# Designing a minibinder for a CopY family regulator

The target is a CopY family transcriptional regulator from Candidatus Roizmanbacteria.

Target sequence: METRVLGDLEQQVMNIVWKCNGCSVRDVVIEIKKKKKIAYTTVATILQRLFDKKVVDRKVQKKGYWYFPRISKESYIKTLAKSFLQKMTHSFGDVAIASFAESLESLPKDKKKYLLQLLKNQK

Starting binder: EEEEEEEISEEEFEELLEELEKYGKGGKNGKLIAKGFRAQIRRLKRRFGDDEETNATIRNAIAEEFLKLLNQ

Modelled complex:
């Protein structure tokens, strides 16, 4: 599955699908038109593409398809954050890890304890 | 036990970034890393929205992935 950052319009479509959890092409068009001009067929094409990539799911309704998220917003954000951090470690490598580890010694006691708990309870 | 005190506030995350900025021999590398995290957080907020739920999700995702790197 491809999790590459999509263009602004594709991202706007997904943001709407995550909010409505069962929206038609028309529902998405109405929401986007609050900000900019868009054709119905453009939105339909984007939703079809997202369906083909298994990012959204759909069901037959009386006037066509209703689209639902297949990937949660949280999961998608985690994927993008992971990609960003992989770039950081490739660019800074051991320096990034050493920099963060050394910062634990300089934190106030309360925040150090909290961060150490996060390290123990990861996931 | 996964949802006890895993959430970090925006203020606590900013303080962590400020401490990273001071960290490092000469301070230069820590500042670069902190700028990278802040830039990425800003980018995610622009893409997904600036509501509190989204902001918390972003902070937790970044903290979680960074902690994984520390455990390598």
């Amino acid at each position: 599955m491809e999790t590459r950052v999509l263009g602004d319009l594709e991202q706007q479509v997904m943001n709407i699908v995550w909010k409505c959890n069962g929206c038609s092409v028309r529902d998405v068009v109405i929401e986007i038109k609050k900000k900019k001009k868009i054709a119905y067929t453009t939105v339909a094409t984007i939703l079809q593409r997202l369906f083909d990539k298994k990012v959204v799911d759909r069901k037959v309704q009386k006037k066509g398809y209703w689209y639902f998220p297949r990937i949660s917003k949280e999961s998608y954000i985690k994927t993008l954050a992971k990609s960003f951090l992989q770039k950081m470690t490739h660019s800074f490598g051991d320096v990034a890890i050493a920099s963060f580890a050394e910062s634990l010694e300089s934190l106030p006691k309360d925040k150090k304890k909290y961060l150490l708990q996060l390290l123990k309870n990861q996931k | 036990e996964e949802e006890e005190e895993e959430e970090i506030s925006e203020e606590e995350f900013e303080e962590l970034l400020e401490e990273l900025e001071k960290y490092g021999k000469g301070g230069k590398n820590g500042k670069l890393i902190a700028k990278g995290f802040r830039a990425q957080i800003r980018r995610l907020k622009r893409r997904f929205g600036d509501d509190e739920e989204t902001n918390a999700t972003i902070r937790n995702a970044i903290a979680e992935e960074f902690l994984k790197l520390l455990n390598q």

Every structure and outcome here is a model's prediction, untested by experiment.

## The binder's second and third helices

Step 1. What do the binder mutations p.Phe48Tyr in helix 2 and p.Leu67Phe in helix 3 do to the starting design?

Prediction: The pair ranks far worse and is discarded. Phe48 originally nestles among target Gln11, Trp18, Lys73, Tyr76, Ile77 and Leu80, and Leu67 meets target Leu119. The variant cannot be placed reliably. Tyrosine's hydroxyl may fit poorly in that largely hydrophobic pocket.

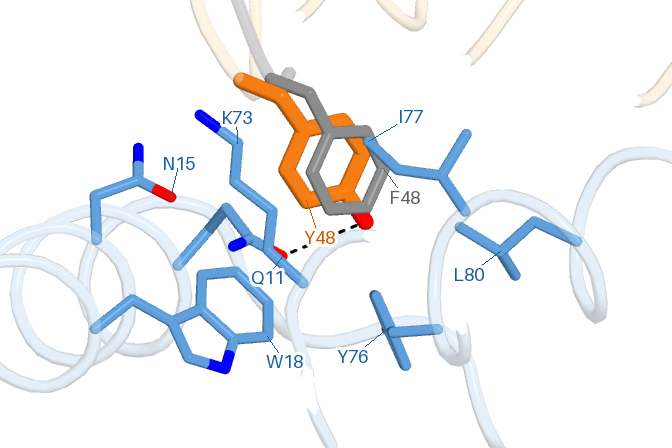
Binder p.Phe48Tyr near target Trp18, Tyr76 and Ile77, with the old side chain gray, the new one orange and target residues blue. Dashes in these pictures mark polar contacts in a single prediction; the discussion ignores those that don't recur across predictions.

Step 2. How do the loop mutations p.Glu4Asn and p.Asp51Trp fare?

Prediction: They come out far behind, so the parent, the best design so far, stays. The original residues only graze target Asn121 and Lys73, respectively. Such faint contacts do not explain why the variant has no dependable binding position.

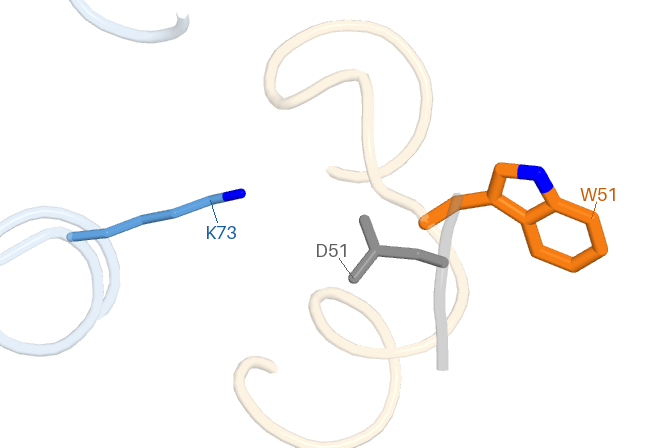
Binder p.Asp51Trp, overlaid on the parent's pose, beside target Lys73.

Step 3. What about p.Leu67Phe alone?

Prediction: It is tolerated, with no real gain, and is not kept. The ring retains target Leu119 and adds Leu115, both suitably nonpolar partners. This points to Tyr48 as the likely problem in step 1.

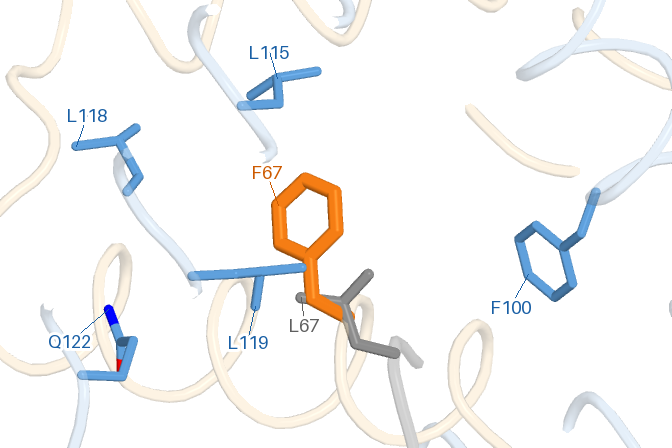
Binder p.Leu67Phe near target Leu115 and Leu119.

Step 4. What follows from p.Gln40Glu in helix 2?

Prediction: The modelled interaction gets stronger, making this the new parent. Either side chain rests against target Phe84. The binder shifts, losing its Glu15 salt bridge to target Lys111 and its Leu20 contact with target Ser103. These changes do not account for the gain.

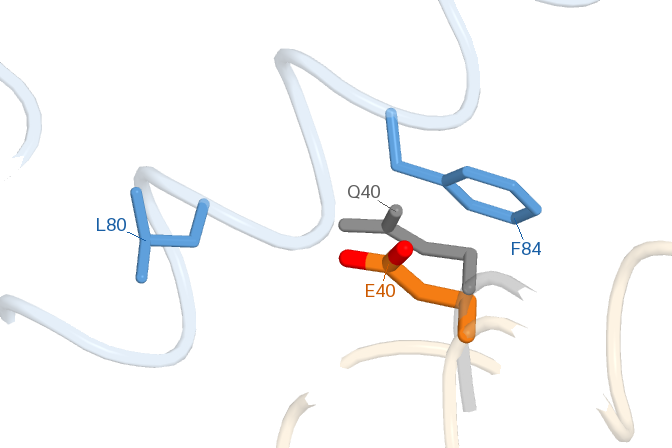
Binder p.Gln40Glu near target Leu80 and Phe84.

Step 5. How does the binder respond to p.Asp51His in a loop and p.Leu70Asp in helix 3?

Prediction: Predicted binding is greatly reduced, and both are dropped. Position 51 has no consistent partner before or after. Leu70 has none in this parent either, but Asp70 lies against target Leu104, where shielding a charge from water may be costly. The binder also moves, and its Thr54 stops packing against target Lys73.

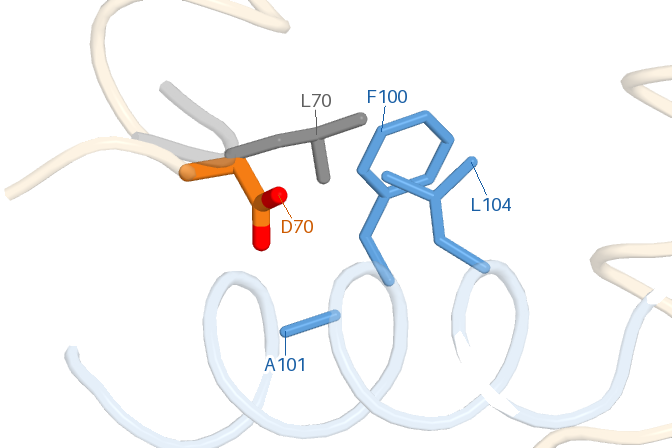
Binder p.Leu70Asp near target Phe100, Ala101 and Leu104.

## Helix 1 and the pocket around binder position 48

Step 6. What is the effect of p.Glu6Asn in the opening loop with p.Leu20Ile in helix 1?

Prediction: The pair ranks better and is carried forward. Position 6 makes no lasting contact in either form. Leu20 only brushes target Ser103, whereas Ile20, in a shifted pose, lies against target Phe100. That hydrophobic pairing is a plausible source of the gain, though it is not tested alone.

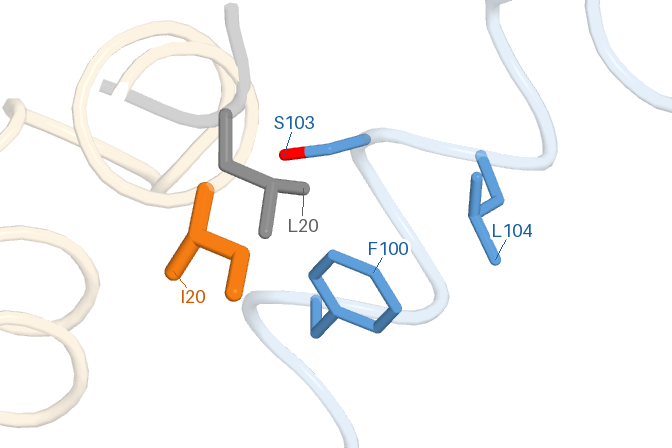
Binder p.Leu20Ile near target Phe100, Ser103 and Leu104.

Step 7. How do p.Leu16Met and p.Glu19Lys in helix 1 fare alongside p.Phe48Leu?

Prediction: Predicted binding is improved, and all three enter the parent. As the binder repositions, residue 16 trades target Leu119 for Ser103 and Leu107. Glu19 hardly reaches target Leu115, while Lys19 meets Glu102, Ser103 and Ser106, an acidic, polar patch that should suit a positive charge. Leu48 has fewer partners than phenylalanine but keeps target Trp18, Tyr76 and Ile77. Credit cannot be divided among the three.

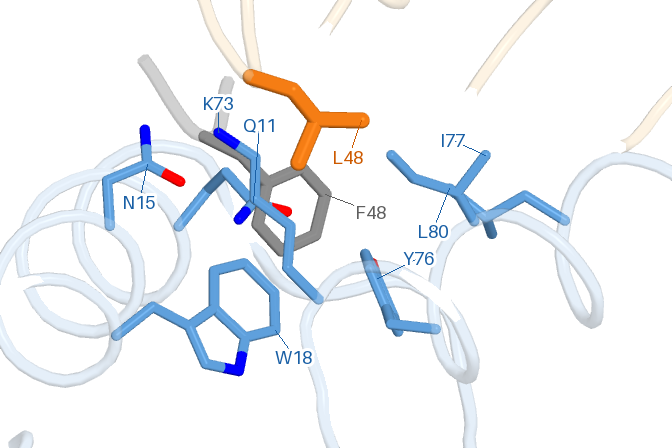
Binder p.Phe48Leu near target Trp18, Tyr76, Ile77 and Leu80.

Step 8. What happens with p.Leu48Ala plus p.Leu67His and p.Leu69Ile in helix 3?

Prediction: The set is predicted to be severely damaging and is rejected. Ala48 loses target Trp18 and Tyr76. Leu67 touches target Leu104, Leu115, Leu116 and Leu119, but the more polar histidine keeps only Leu119. Residue 69 exchanges target Thr89 and Phe100 for Leu85. Lost hydrophobic packing at both ends of the interface probably contributes.

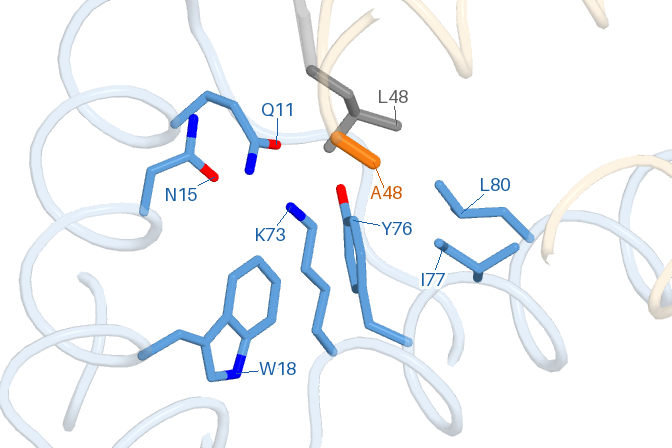
Binder p.Leu48Ala near target Trp18, Tyr76 and Ile77.

Step 9. Where do p.Asn6Glu and p.Lys19Arg leave the design?

Prediction: Predicted binding is essentially unchanged, so the parent stands. Both residues at position 6 touch target Tyr114. Arg19 forms a salt bridge with target Glu102 and keeps Ser106 but gives up Ser103. Either positive side chain seems acceptable here.

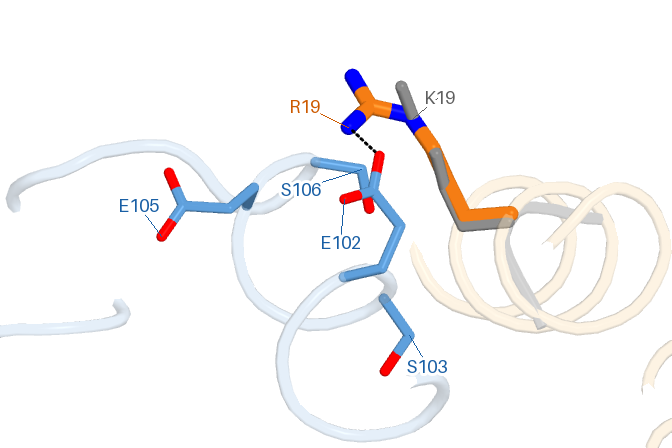
Binder p.Lys19Arg near target Glu102, Ser103 and Ser106.

## Charged and nonpolar contacts along helices 1 to 3

Step 10. What comes of p.Glu12Ile in helix 1 with p.Thr54Ile and p.Glu64Lys in helix 3?

Prediction: The modelled interaction gets weaker, and none is retained. Ile12 still touches target Lys111 but cannot form glutamate's salt bridge. Ile54 likewise stays beside target Lys73 without threonine's hydrogen bond. Lys64 abandons the salt bridge to target Lys78 and meets Leu118. Each mutation removes a polar partner from a target lysine, which may explain the decline.

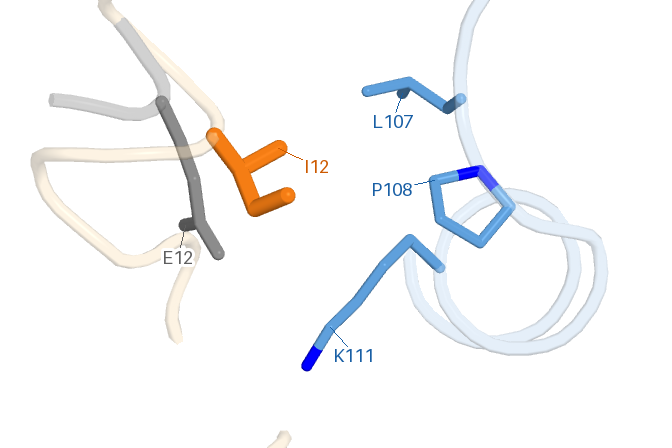
Binder p.Glu12Ile near target Leu107, Pro108 and Lys111.

Step 11. How does p.Met16Tyr combine with p.Phe66Val in helix 3?

Prediction: The combination ranks worse and is set aside. Tyr16 leaves target Leu107, gains Phe100 and Leu104, and hydrogen-bonds to Ser103 through a backbone group. Val66 keeps target Leu85 and Phe100 but swaps Leu104 for Ala101. Valine may underfill this hydrophobic site, or tyrosine may displace nearby residues, since binder Glu7, Ile8 and Glu12 all lose contacts.

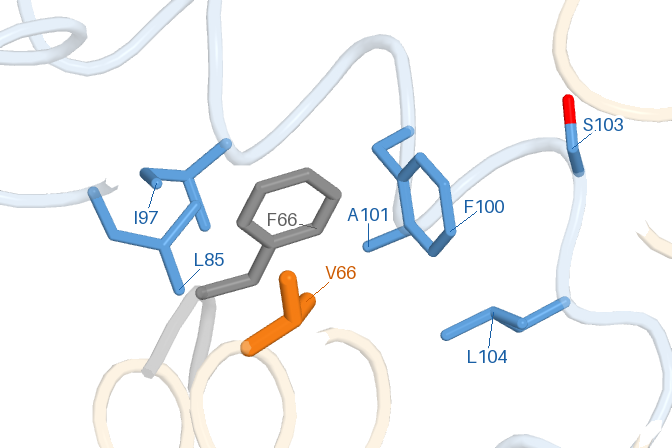
Binder p.Phe66Val near target Leu85, Phe100, Ala101 and Leu104.

Step 12. What do p.Glu12Arg and p.Leu48Thr do together?

Prediction: They come out far behind the parent, which remains. Arg12 keeps target Pro108 but loses Lys111, whose charge it now shares. The smaller, polar Thr48 keeps target Tyr76 and Ile77 but misses Trp18. Both losses echo earlier steps, and either could drive the fall.

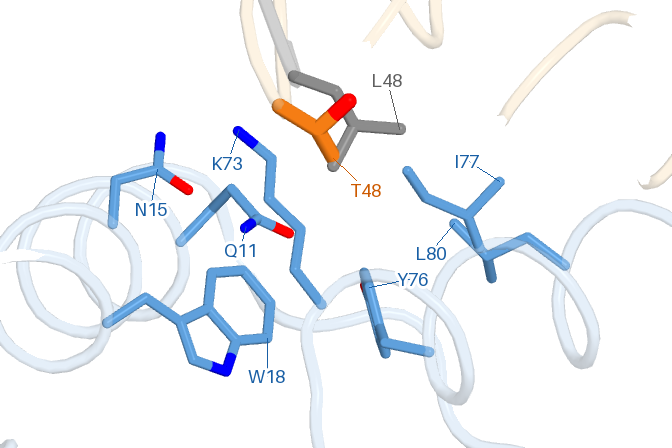
Binder p.Leu48Thr near target Trp18, Tyr76 and Ile77.

## The loops and the end of helix 3

Step 13. What is the result of p.Glu7Met in the opening loop with p.Leu70Gln?

Prediction: The pair is predicted to be advantageous and becomes the parent. Residue 7 keeps its backbone hydrogen bond to target Lys111. Leu70 rests on target Ile97 and Ala101, while Gln70 only skims Ala101, Leu104 and Lys112. Neutral glutamine may be easier to accommodate than the aspartate of step 5. Binder Glu64, Glu65 and Leu67 find new partners, but other contacts vanish, leaving the cause unclear.

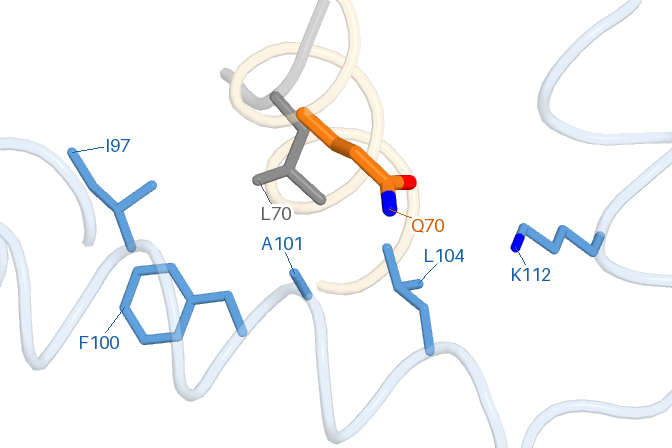
Binder p.Leu70Gln near target Ile97, Ala101, Leu104 and Lys112.

Step 14. How do p.Asn6Tyr and the helix 3 mutations p.Ala61Tyr and p.Asn71Leu fare?

Prediction: Predicted binding is reduced, so they are not adopted. Tyr6 adds target Asp110 and Lys111 to Tyr114, and Tyr61 adds target Glu74 to Ile77 and Lys78. Position 71 stays peripheral. Despite the added contacts, bulk at 61 may disturb the helix's fit: binder Glu65 loses target Leu85, and binder Lys68 approaches the like-charged target Lys78.

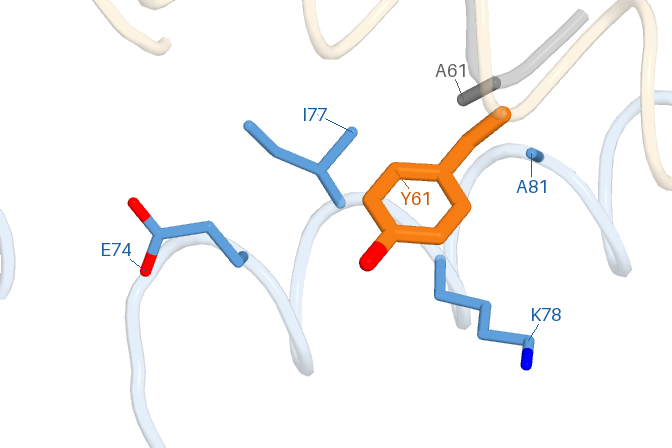
Binder p.Ala61Tyr near target Glu74, Ile77, Lys78 and Ala81.

Step 15. What does p.Met7Leu do?

Prediction: It ranks about level, and methionine stays. The backbone hydrogen bond to target Lys111 persists, suggesting that this contact depends little on the side chain.

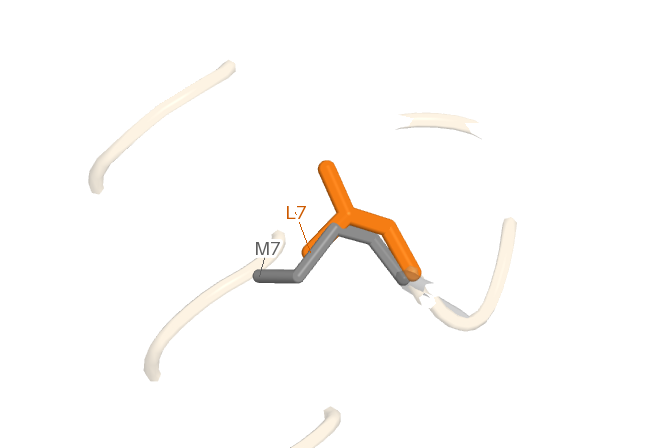
Binder p.Met7Leu, with no target residue close enough to be drawn.

Step 16. What follows from p.Tyr23Phe in a loop, p.Arg47His in helix 2 and p.Leu67Ile?

Prediction: The modelled interaction weakens, and the parent is retained. Phe23 preserves tyrosine's contacts with target Val95, Ala98, Ser99 and Glu102, and residue 67 exchanges target Lys112 for Leu119. Shorter, mostly neutral His47 loses arginine's salt bridge to target Asp8 and its contact with Gln11. That is a likely cause, although binder Glu64 also loses target Leu119 and Gln122.

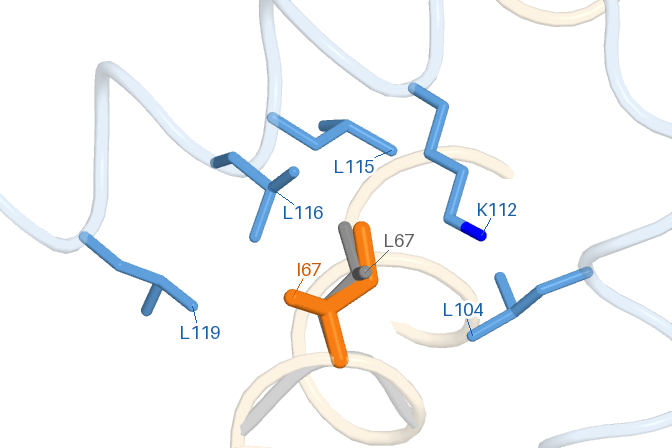
Binder p.Leu67Ile near target Leu104, Lys112, Leu115, Leu116 and Leu119.

## The whole interface

The best design comes from step 13 and ranks far above the start. It carries p.Glu6Asn, p.Glu7Met, p.Leu16Met, p.Glu19Lys, p.Leu20Ile, p.Gln40Glu, p.Phe48Leu and p.Leu70Gln.

Final binder: EEEEENMISEEEFEEMLEKIEKYGKGGKNGKLIAKGFRAEIRRLKRRLGDDEETNATIRNAIAEEFLKLQNQ

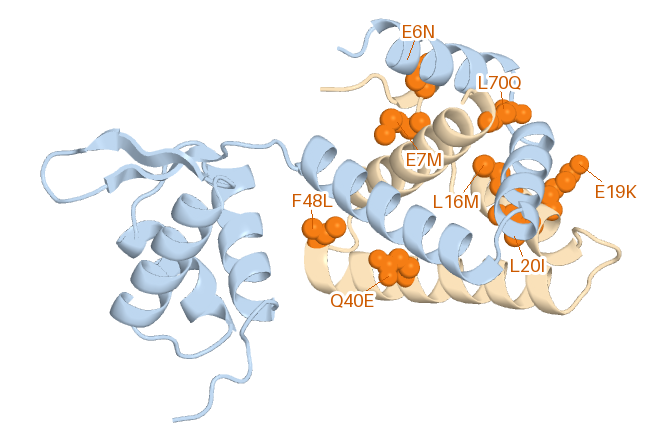
The final complex, with the target pale blue, the binder pale orange and side chains that differ from the start as orange spheres.

The predictions favor a broad hydrophobic core. Binder Ile20, Ile33, Phe37, Phe66 and Leu69 cover the target's Phe84, Leu85, Met88, Phe92 and Phe100. Binder position 48 suits leucine or phenylalanine against target Trp18, Tyr76 and Ile77, and position 67 suits a large nonpolar side chain by target Leu115.

Around that core, they favor complementary polar groups: binder Glu12, Thr54 and Glu64 for target Lys111, Lys73 and Lys78, binder Arg47 for target Asp8, and lysine or arginine at 19 for target Glu102. Binder Glu40 helps for unclear reasons.

They argue against removing those pairings, and against tyrosine or small residues at binder position 48, bulk at 61, valine at 66 and aspartate at 70. Most of these preferences are inferred from mutations made in groups, so each remains tentative.